The target is a molybdate transport system regulatory protein, possibly a single domain of it. Its site centres on a helix bearing Y74, R75, W78, L79, I81, S82, N85 and H86. Nearby lie a second helix (I63 to R68), a strand (V93 to S95) and a glycine-rich loop (G102 to G104).

Target sequence: MSSENRLHFSASRSKQISNATDVMTDAPQPPLKPILRISFSGQDRLGRGKMELLEHIQETGSISAAGRAMDMSYRRAWLLISELNHMFREPVVESQRGGQKGGGAALTPFGEELLRRFRSMETTLRAAIADDLNWLEINRNPAEASSEKS

The starting design is a 64-residue minibinder with three helices: NKPAEYNLRFYGTLFERLEEAKKKREEAGGESDDEDAIAADDPEFVEFYDEQMKKLEEEIAANQ

Predicted complex (target, then binder):
């Protein structure tokens, strides 16, 4: 196994502005949101976009509905699913015929486990770097931090 | 090559959906907001589909 799998982290500015009326003190919210992306050897990547697409497929049973929920082109949605189904020994998404609009889709048991594990990794990562995220937040340009209200 | 064979069948269902959506649109007088019908008339989407199928068929053939 000569390829390298490395975790890619990027902190993103997360805006949680829906009525911060009950935001307790100056620092209780965790304003920064790390974004986990795992780069496999070659070109394969596993990150939020693919995971969100899987969640929407699980919720709607439809690739087109999932793509619309993410404002994603139909072509892009099929490409991401195809990439997921190619990345592993088992398929992640399976096609389901029938239903009201036809052409449905569902996660396989492997796909459900992949999603569960990825969300677990995100939770673990956030907990592990919480102090660093706080350090980043308190050292932000005050002008940028206050813009979340607009 | 199980992943490539699965994806070939997976894209096969897309082809069937595109063909069915085109027929339904023609029967409805040429109007549809069905994304499968829209995709079937989009040259970029058709090219994408053809490219994916070609890549998968080549991968399967190379692993035989």
């Amino acid at each position: 196994m000569s390829s390298e799998n490395r975790l890619h982290f990027s902190a993103s500015r997360s805006k949680q502005i829906s009525n911060a009326t009950d935001v307790m003190t100056d620092a209780p919210q965790p304003p920064l949101k790390p974004i986990l992306r795992i780069s496999f050897s070659g070109q394969d990547r596993l990150g939020r976009g693919k995971m969100e697409l899987l969640e929407h497929i699980q919720e709607t049973g439809s690739i087109s509905a999932a793509g619309r929920a993410m404002d994603m082109s139909y072509r892009r949605a099929w490409l991401l699913i195809s990439e997921l189904n190619h990345m592993f020994r088992e398929p992640v998404v399976e096609s389901q015929r029938g239903g009201q609009k036809g052409g449905g889709a569902a996660l396989t048991p492997f796909g459900e486990e992949l999603l569960r594990r990825f969300r677990s990794m995100e939770t673990t990562l956030r907990a592990a770097i919480a102090d660093d995220l706080n350090w980043l937040e308190i050292n932000r340009n005050p002008a940028e931090a206050s813009s979340e209200k607009s | 090559n199980k992943p490539a064979e699965y994806n070939l069948r997976f894209y096969g269902t897309l082809f069937e959906r595109l063909e069915e959506a085109k027929k339904k649109r023609e029967e409805a007088g040429g109007e549809s907001d069905d994304e499968d019908a829209i995709a079937a008339d989009d040259p970029e989407f058709v090219e994408f589909y053809d490219e994916q199928m070609k890549k998968l068929e080549e991968e399967i053939a190379a692993n035989q």

All structures and changes in binding described here are computed, and none has been confirmed by measurement. Each design mutates the running best, initially the starting design, and is compared with it. Mutations are always in the binder.

Design 1 is F10Y. Binder F10, in helix 1, rests against target W78, I81 and S95. The binder with F10Y is predicted to underperform the running best. It has no reliable pose; the added hydroxyl may be hard to bury in this partly nonpolar spot.

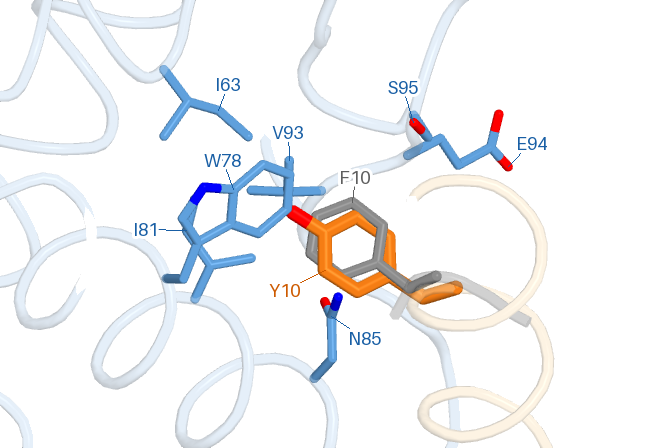
F10Y near target I63, W78, I81 and S95, with the old side chain gray, the new one orange and target residues blue. In every panel, a dashed line is a polar contact in that particular model; only those that persist from model to model count as bonds in the text.

Design 2 is N7Y/Y11F/E35D. Binder N7 hydrogen-bonds to the backbone of target S82, binder Y11 lies on target W78 and hydrogen-bonds to S82, and binder E35, in helix 2, touches target S64. According to the prediction, this variant binds worse than the running best. Its placement is uncertain, and the loss cannot be assigned to one mutation.

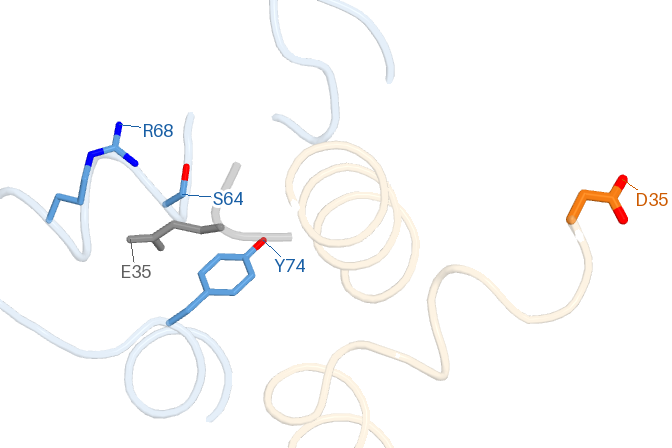
E35D, overlaid on the earlier pose, with target S64, R68 and Y74.

Design 3 is Y6E/E16V. Binder Y6 lies against target N85 and P91 and hydrogen-bonds to the V93 backbone, while binder E16 only grazes target R97. The resulting binder is expected to bind more loosely than the running best. No dependable pose emerges. Losing the tyrosine's ring and hydroxyl is a plausible cause, though Y6E is not tested alone.

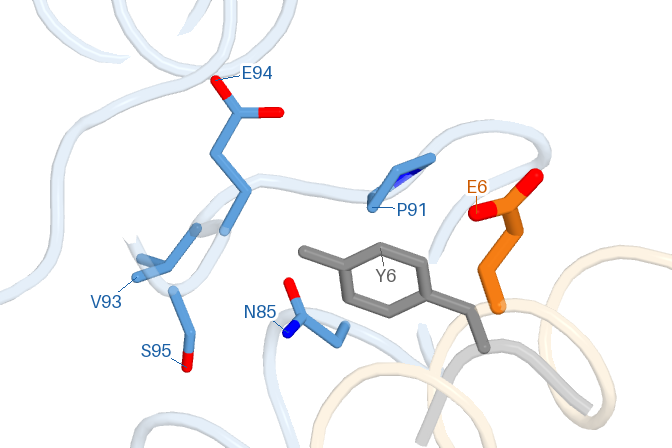
Y6E with target N85, P91 and V93.

Design 4 is N7T/T13L/E35D. Binder N7, T13 and E35 meet target S82, S95 and S64, respectively. With these mutations, the binder is predicted to grip the target less well, and its position is unresolved. Shorter side chains at 7 and 35 may fall short of their partners, but the effects are not separated.

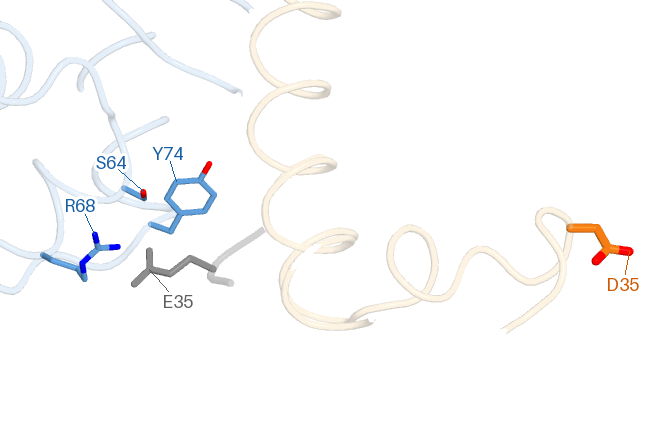
E35D, overlaid on the earlier pose, beside target S64, R68 and Y74.

Design 5 is N7L/E16W/R17H. Binder N7 and R17 hydrogen-bond to the target backbone at S82 and G103, and binder E16 brushes target R97. Carrying these mutations, the binder is probably weaker than the running best, by prediction. There is no trustworthy pose to inspect, but leucine's side chain cannot hydrogen-bond and histidine lacks arginine's reach.

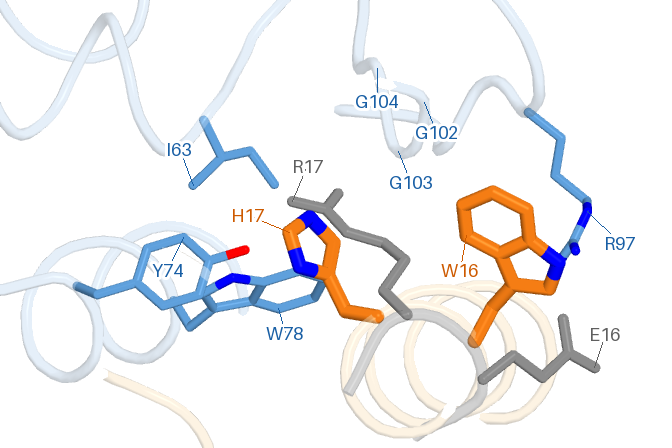
R17H and E16W, overlaid on the earlier pose, with target R97 and G102 to G104.

Design 6 is F10L/L14F. Binder F10 and L14, a helical turn apart, both touch target W78. With the pair exchanged, the modelled binder holds the target less firmly and cannot be placed reliably. The composition is unchanged, which suggests that the location of the ring matters.

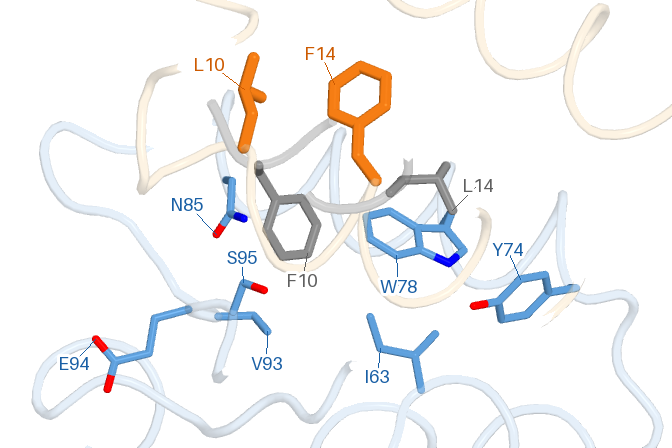
F10L and L14F, overlaid on the earlier pose, with target I63, W78 and S95.

Design 7 is Y11F/L14Q. Both old residues lie on target W78, and binder Y11 also hydrogen-bonds to target S82. The binder with Y11F/L14Q is predicted to outbind the running best by a large margin, and replaces it.

Binder F11 gives up the hydrogen bond but now contacts target I81 as well as W78 and S82. Binder Q14 touches target I63 and W78 and hydrogen-bonds to S95 and the backbone of G103 and G104. Elsewhere, binder F10 trades target W78 for I63, binder N7 and D36 gain hydrogen bonds to target N85 and S64, and binder E59 loses its packing on target H86. Glutamine's amide probably satisfies polar groups that leucine cannot, while phenylalanine suits the nonpolar patch, but the credit belongs to the pair.

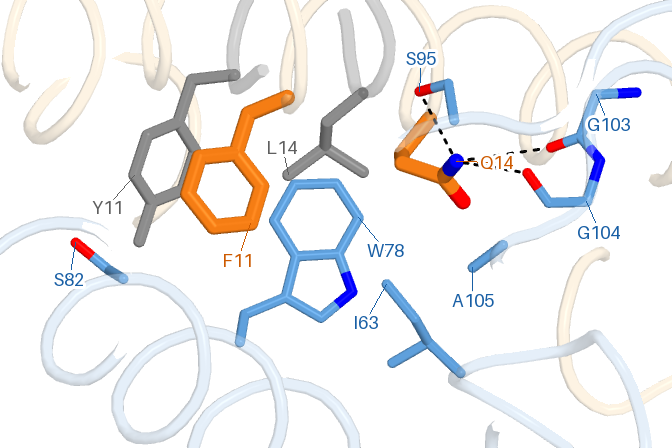
L14Q and Y11F with target I63, W78, S82, S95, G103 and G104.

Design 8 is G12Q/T13K/A39V. Binder G12 has no lasting target contact, binder T13 touches target S95, and binder A39, in helix 2, touches target Y74. According to the prediction, this variant binds better, and it becomes the running best.

Q12 stays clear of the target, and K13 and V39 keep the same partners. Binder N7 gains a further hydrogen bond to target S82, and binder M53 meets target W78. Replacing glycine may steady helix 1, and valine may cover Y74 more fully, though no mutation is isolated.

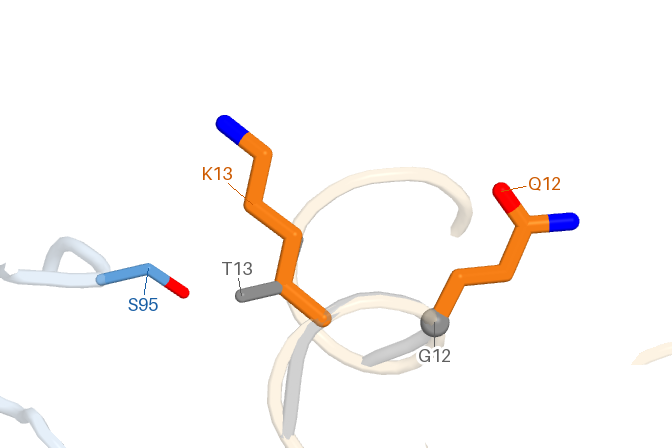
T13K and G12Q with target S95.

Design 9 is P3F. Binder P3, near the start of helix 1, sits against target H86. The resulting binder is predicted to bind more loosely than the running best. Binder F3 reaches target R89 as well as H86, but the contact between binder M53 and target W78 disappears. A larger residue here may nudge the binder out of position.

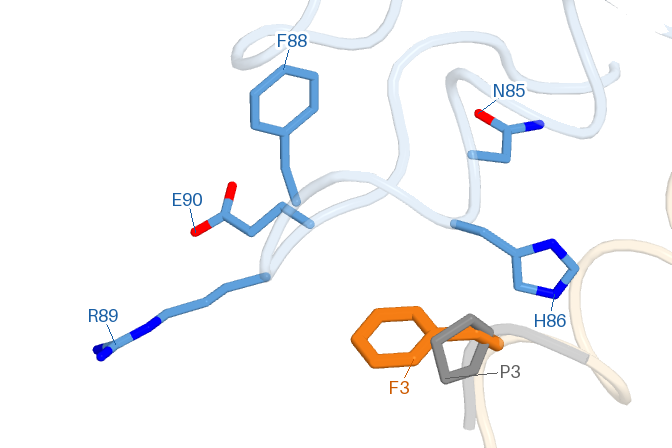
P3F with target H86 and R89.

Design 10 is F10H. Binder F10 now nestles among target I63, I81, V93, E94 and S95, with a backbone hydrogen bond to S95. With F10H, the binder is expected to grip the target far less well, and no reliable pose remains. As with tyrosine, a more polar ring seems poorly suited to this largely hydrophobic pocket.

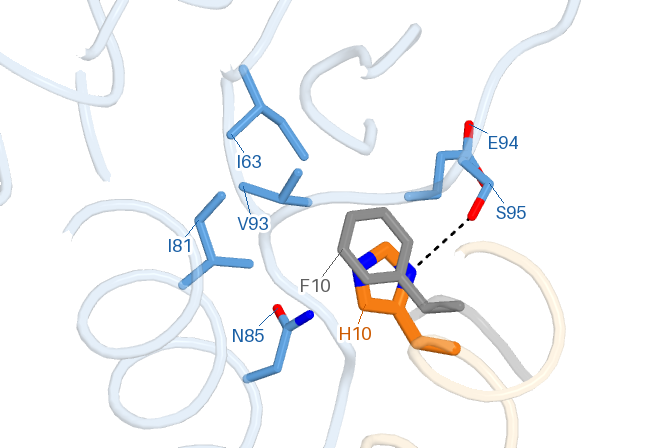
F10H with target I63, I81, V93 and S95.

Design 11 is Y6W/R17T/E59P. Binder Y6 contacts target N85, P91 and V93. Binder R17 touches target G104 and hydrogen-bonds to the Q96 backbone, and binder E59, in helix 3, skims target H86. Carrying these mutations, the binder is probably far weaker than the running best, according to the model.

Binder W6 retains only target P91, T17 merely touches target G103, and P59 has no lasting contact, while binder E35 picks up target A65. The lost backbone hydrogen bonds and a proline within a helix could each contribute.

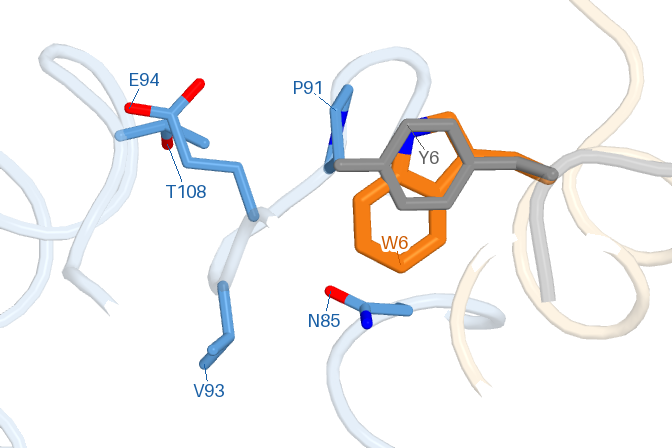
Y6W with target N85, P91 and V93.

Design 12 is P3L, again replacing the proline against target H86. With P3L, the binder is predicted to hold the target less firmly. Binder L3 touches target H86, R89 and E90, but binder Y6 leaves target N85, binder N7 loses a hydrogen bond to target S82, and binder M53 leaves target W78. As with P3F, extra contact at the rim seems to cost contact nearer the centre.

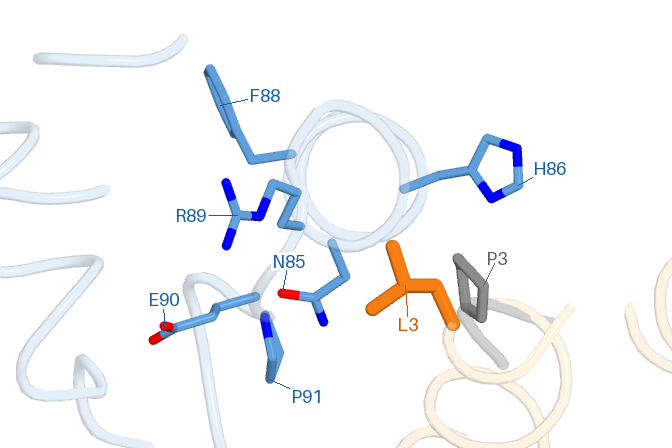
P3L with target H86, R89 and E90.

Design 13 is A40L. Binder A40, in helix 2, has no persistent target contact. The binder with A40L is predicted to outbind the running best and is carried forward. L40 also stays off the target, and binder R17 loses its hydrogen bond to target Q96, so the contacts do not explain the gain. Better packing within the binder is one possibility.

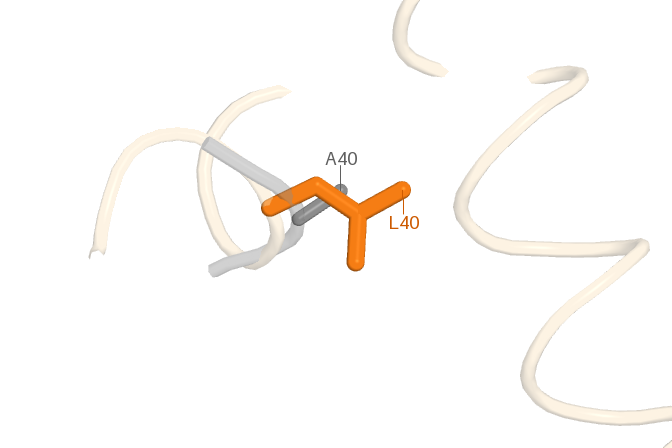
A40L, with no target residue close enough to be drawn.

Design 14 is Q14F. Binder Q14 touches target I63 and hydrogen-bonds to S95 and the G104 backbone. According to the prediction, the Q14F variant binds far worse than the running best. Binder F14 lies on target I63 and W78 without those hydrogen bonds, and binder F11 loses target I81. Nonpolar bulk apparently cannot replace the amide, in keeping with design 7.

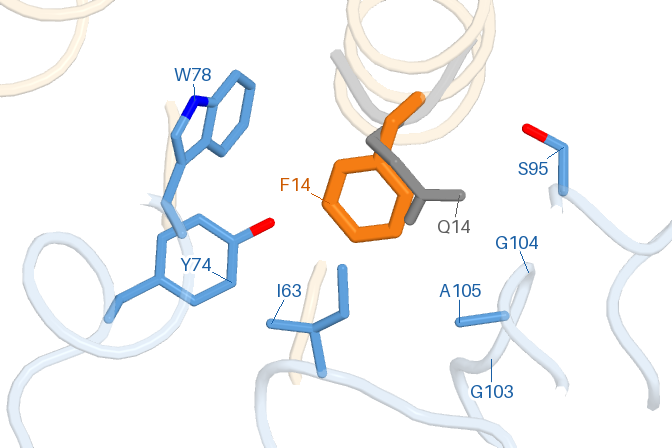
Q14F with target I63, W78, S95 and G104.

Design 15 is F11I. Binder F11 spans target W78, I81 and S82. The resulting binder is expected to bind far more loosely than the running best. Binder I11 reaches only W78, suggesting that a smaller, branched side chain cannot cover the patch as a flat ring does.

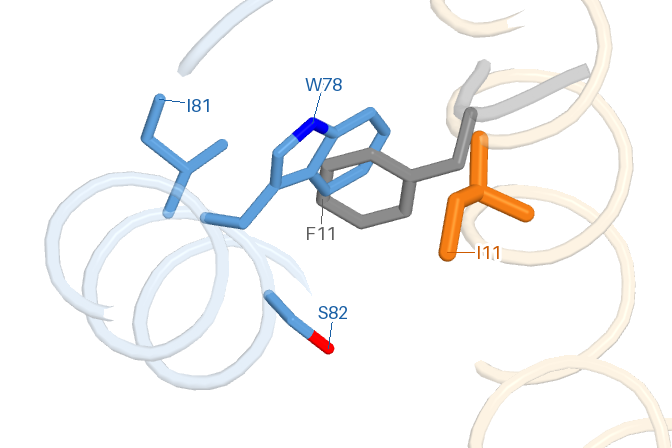
F11I with target W78, I81 and S82.

Design 16 is F10I/F45L. Binder F10 occupies the pocket beside target I63, I81 and V93, and binder F45, in helix 3, lies on target Y74 and W78. With both mutations, the modelled binder grips the target far less well and has no dependable pose. Either lost ring could leave a gap in the packing.

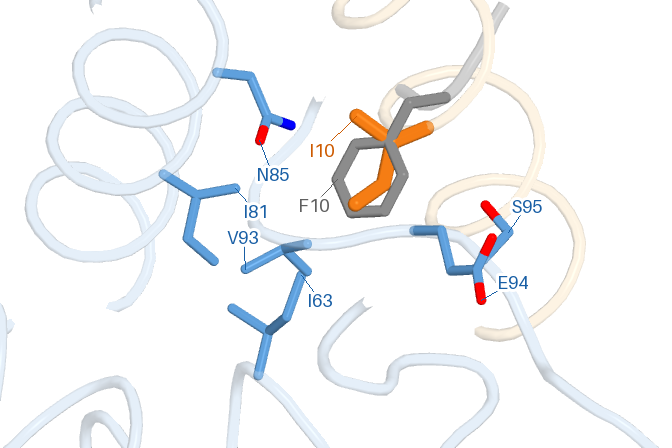
F10I with target I63, I81, V93 and S95.

Design 17 is N7S/Y49D. Binder N7 hydrogen-bonds to target S82 and N85, and binder Y49, in helix 3, rests on target W78. Carrying N7S/Y49D, the binder is probably far weaker in predicted affinity than the running best, and its placement is uncertain. Serine may be too short to bridge those partners, and aspartate puts a charge beside a nonpolar ring; their shares are unknown.

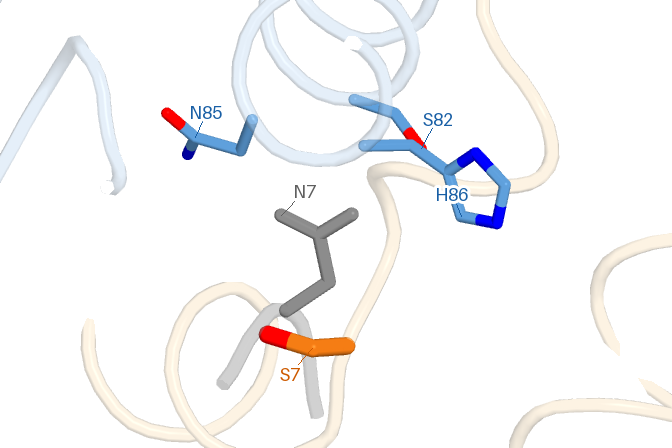
N7S, overlaid on the earlier pose, with target S82, N85 and H86.

The best design overall is design 13, which carries Y11F/G12Q/T13K/L14Q/A39V/A40L. It is predicted to bind far better than the starting design, and its interface is modelled with confidence.

Final sequence: NKPAEYNLRFFQKQFERLEEAKKKREEAGGESDDEDAIVLDDPEFVEFYDEQMKKLEEEIAANQ

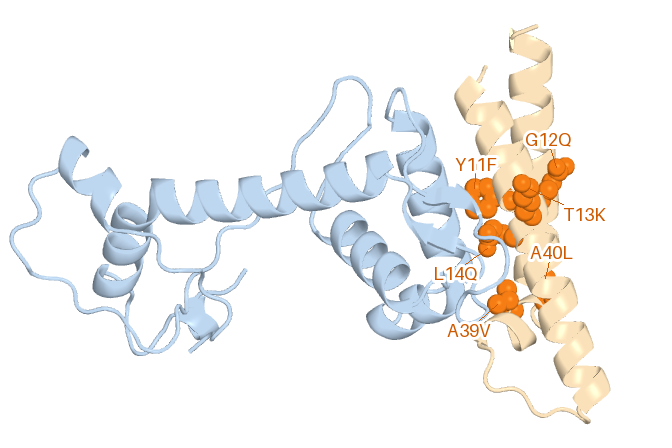
The final complex, with the target pale blue, the binder pale orange and side chains that differ from the start as orange spheres.

Against this target, the predictions favor an aromatic core bordered by well-placed hydrogen bonds. The clearest preferences lie in binder helix 1: phenylalanine at 10 for the pocket of target I63, I81 and V93, phenylalanine at 11 across target W78 and I81, and glutamine at 14 to bond with target S95 and the glycine-rich loop. Proline is favored at binder position 3, against target H86.

Other positions are supported less directly, by the modelled contacts or by combined mutations. Binder Y6, N7 and R17 hydrogen-bond to the target backbone at V93, S82 and G102, respectively. Binder L18, V39, F45, F48 and Y49 cover the surface around target Y74 and W78. Binder E35 forms a salt bridge with target R68, and binder D36 hydrogen-bonds to target S64. Leucine is favored over alanine at binder position 40 despite making no steady target contact.

The predictions disfavor polar rings at binder position 10, isoleucine at 11, phenylalanine at 14 and large hydrophobic residues at 3. Every design that replaces binder Y6, N7 or R17 also fares worse, though always alongside other mutations.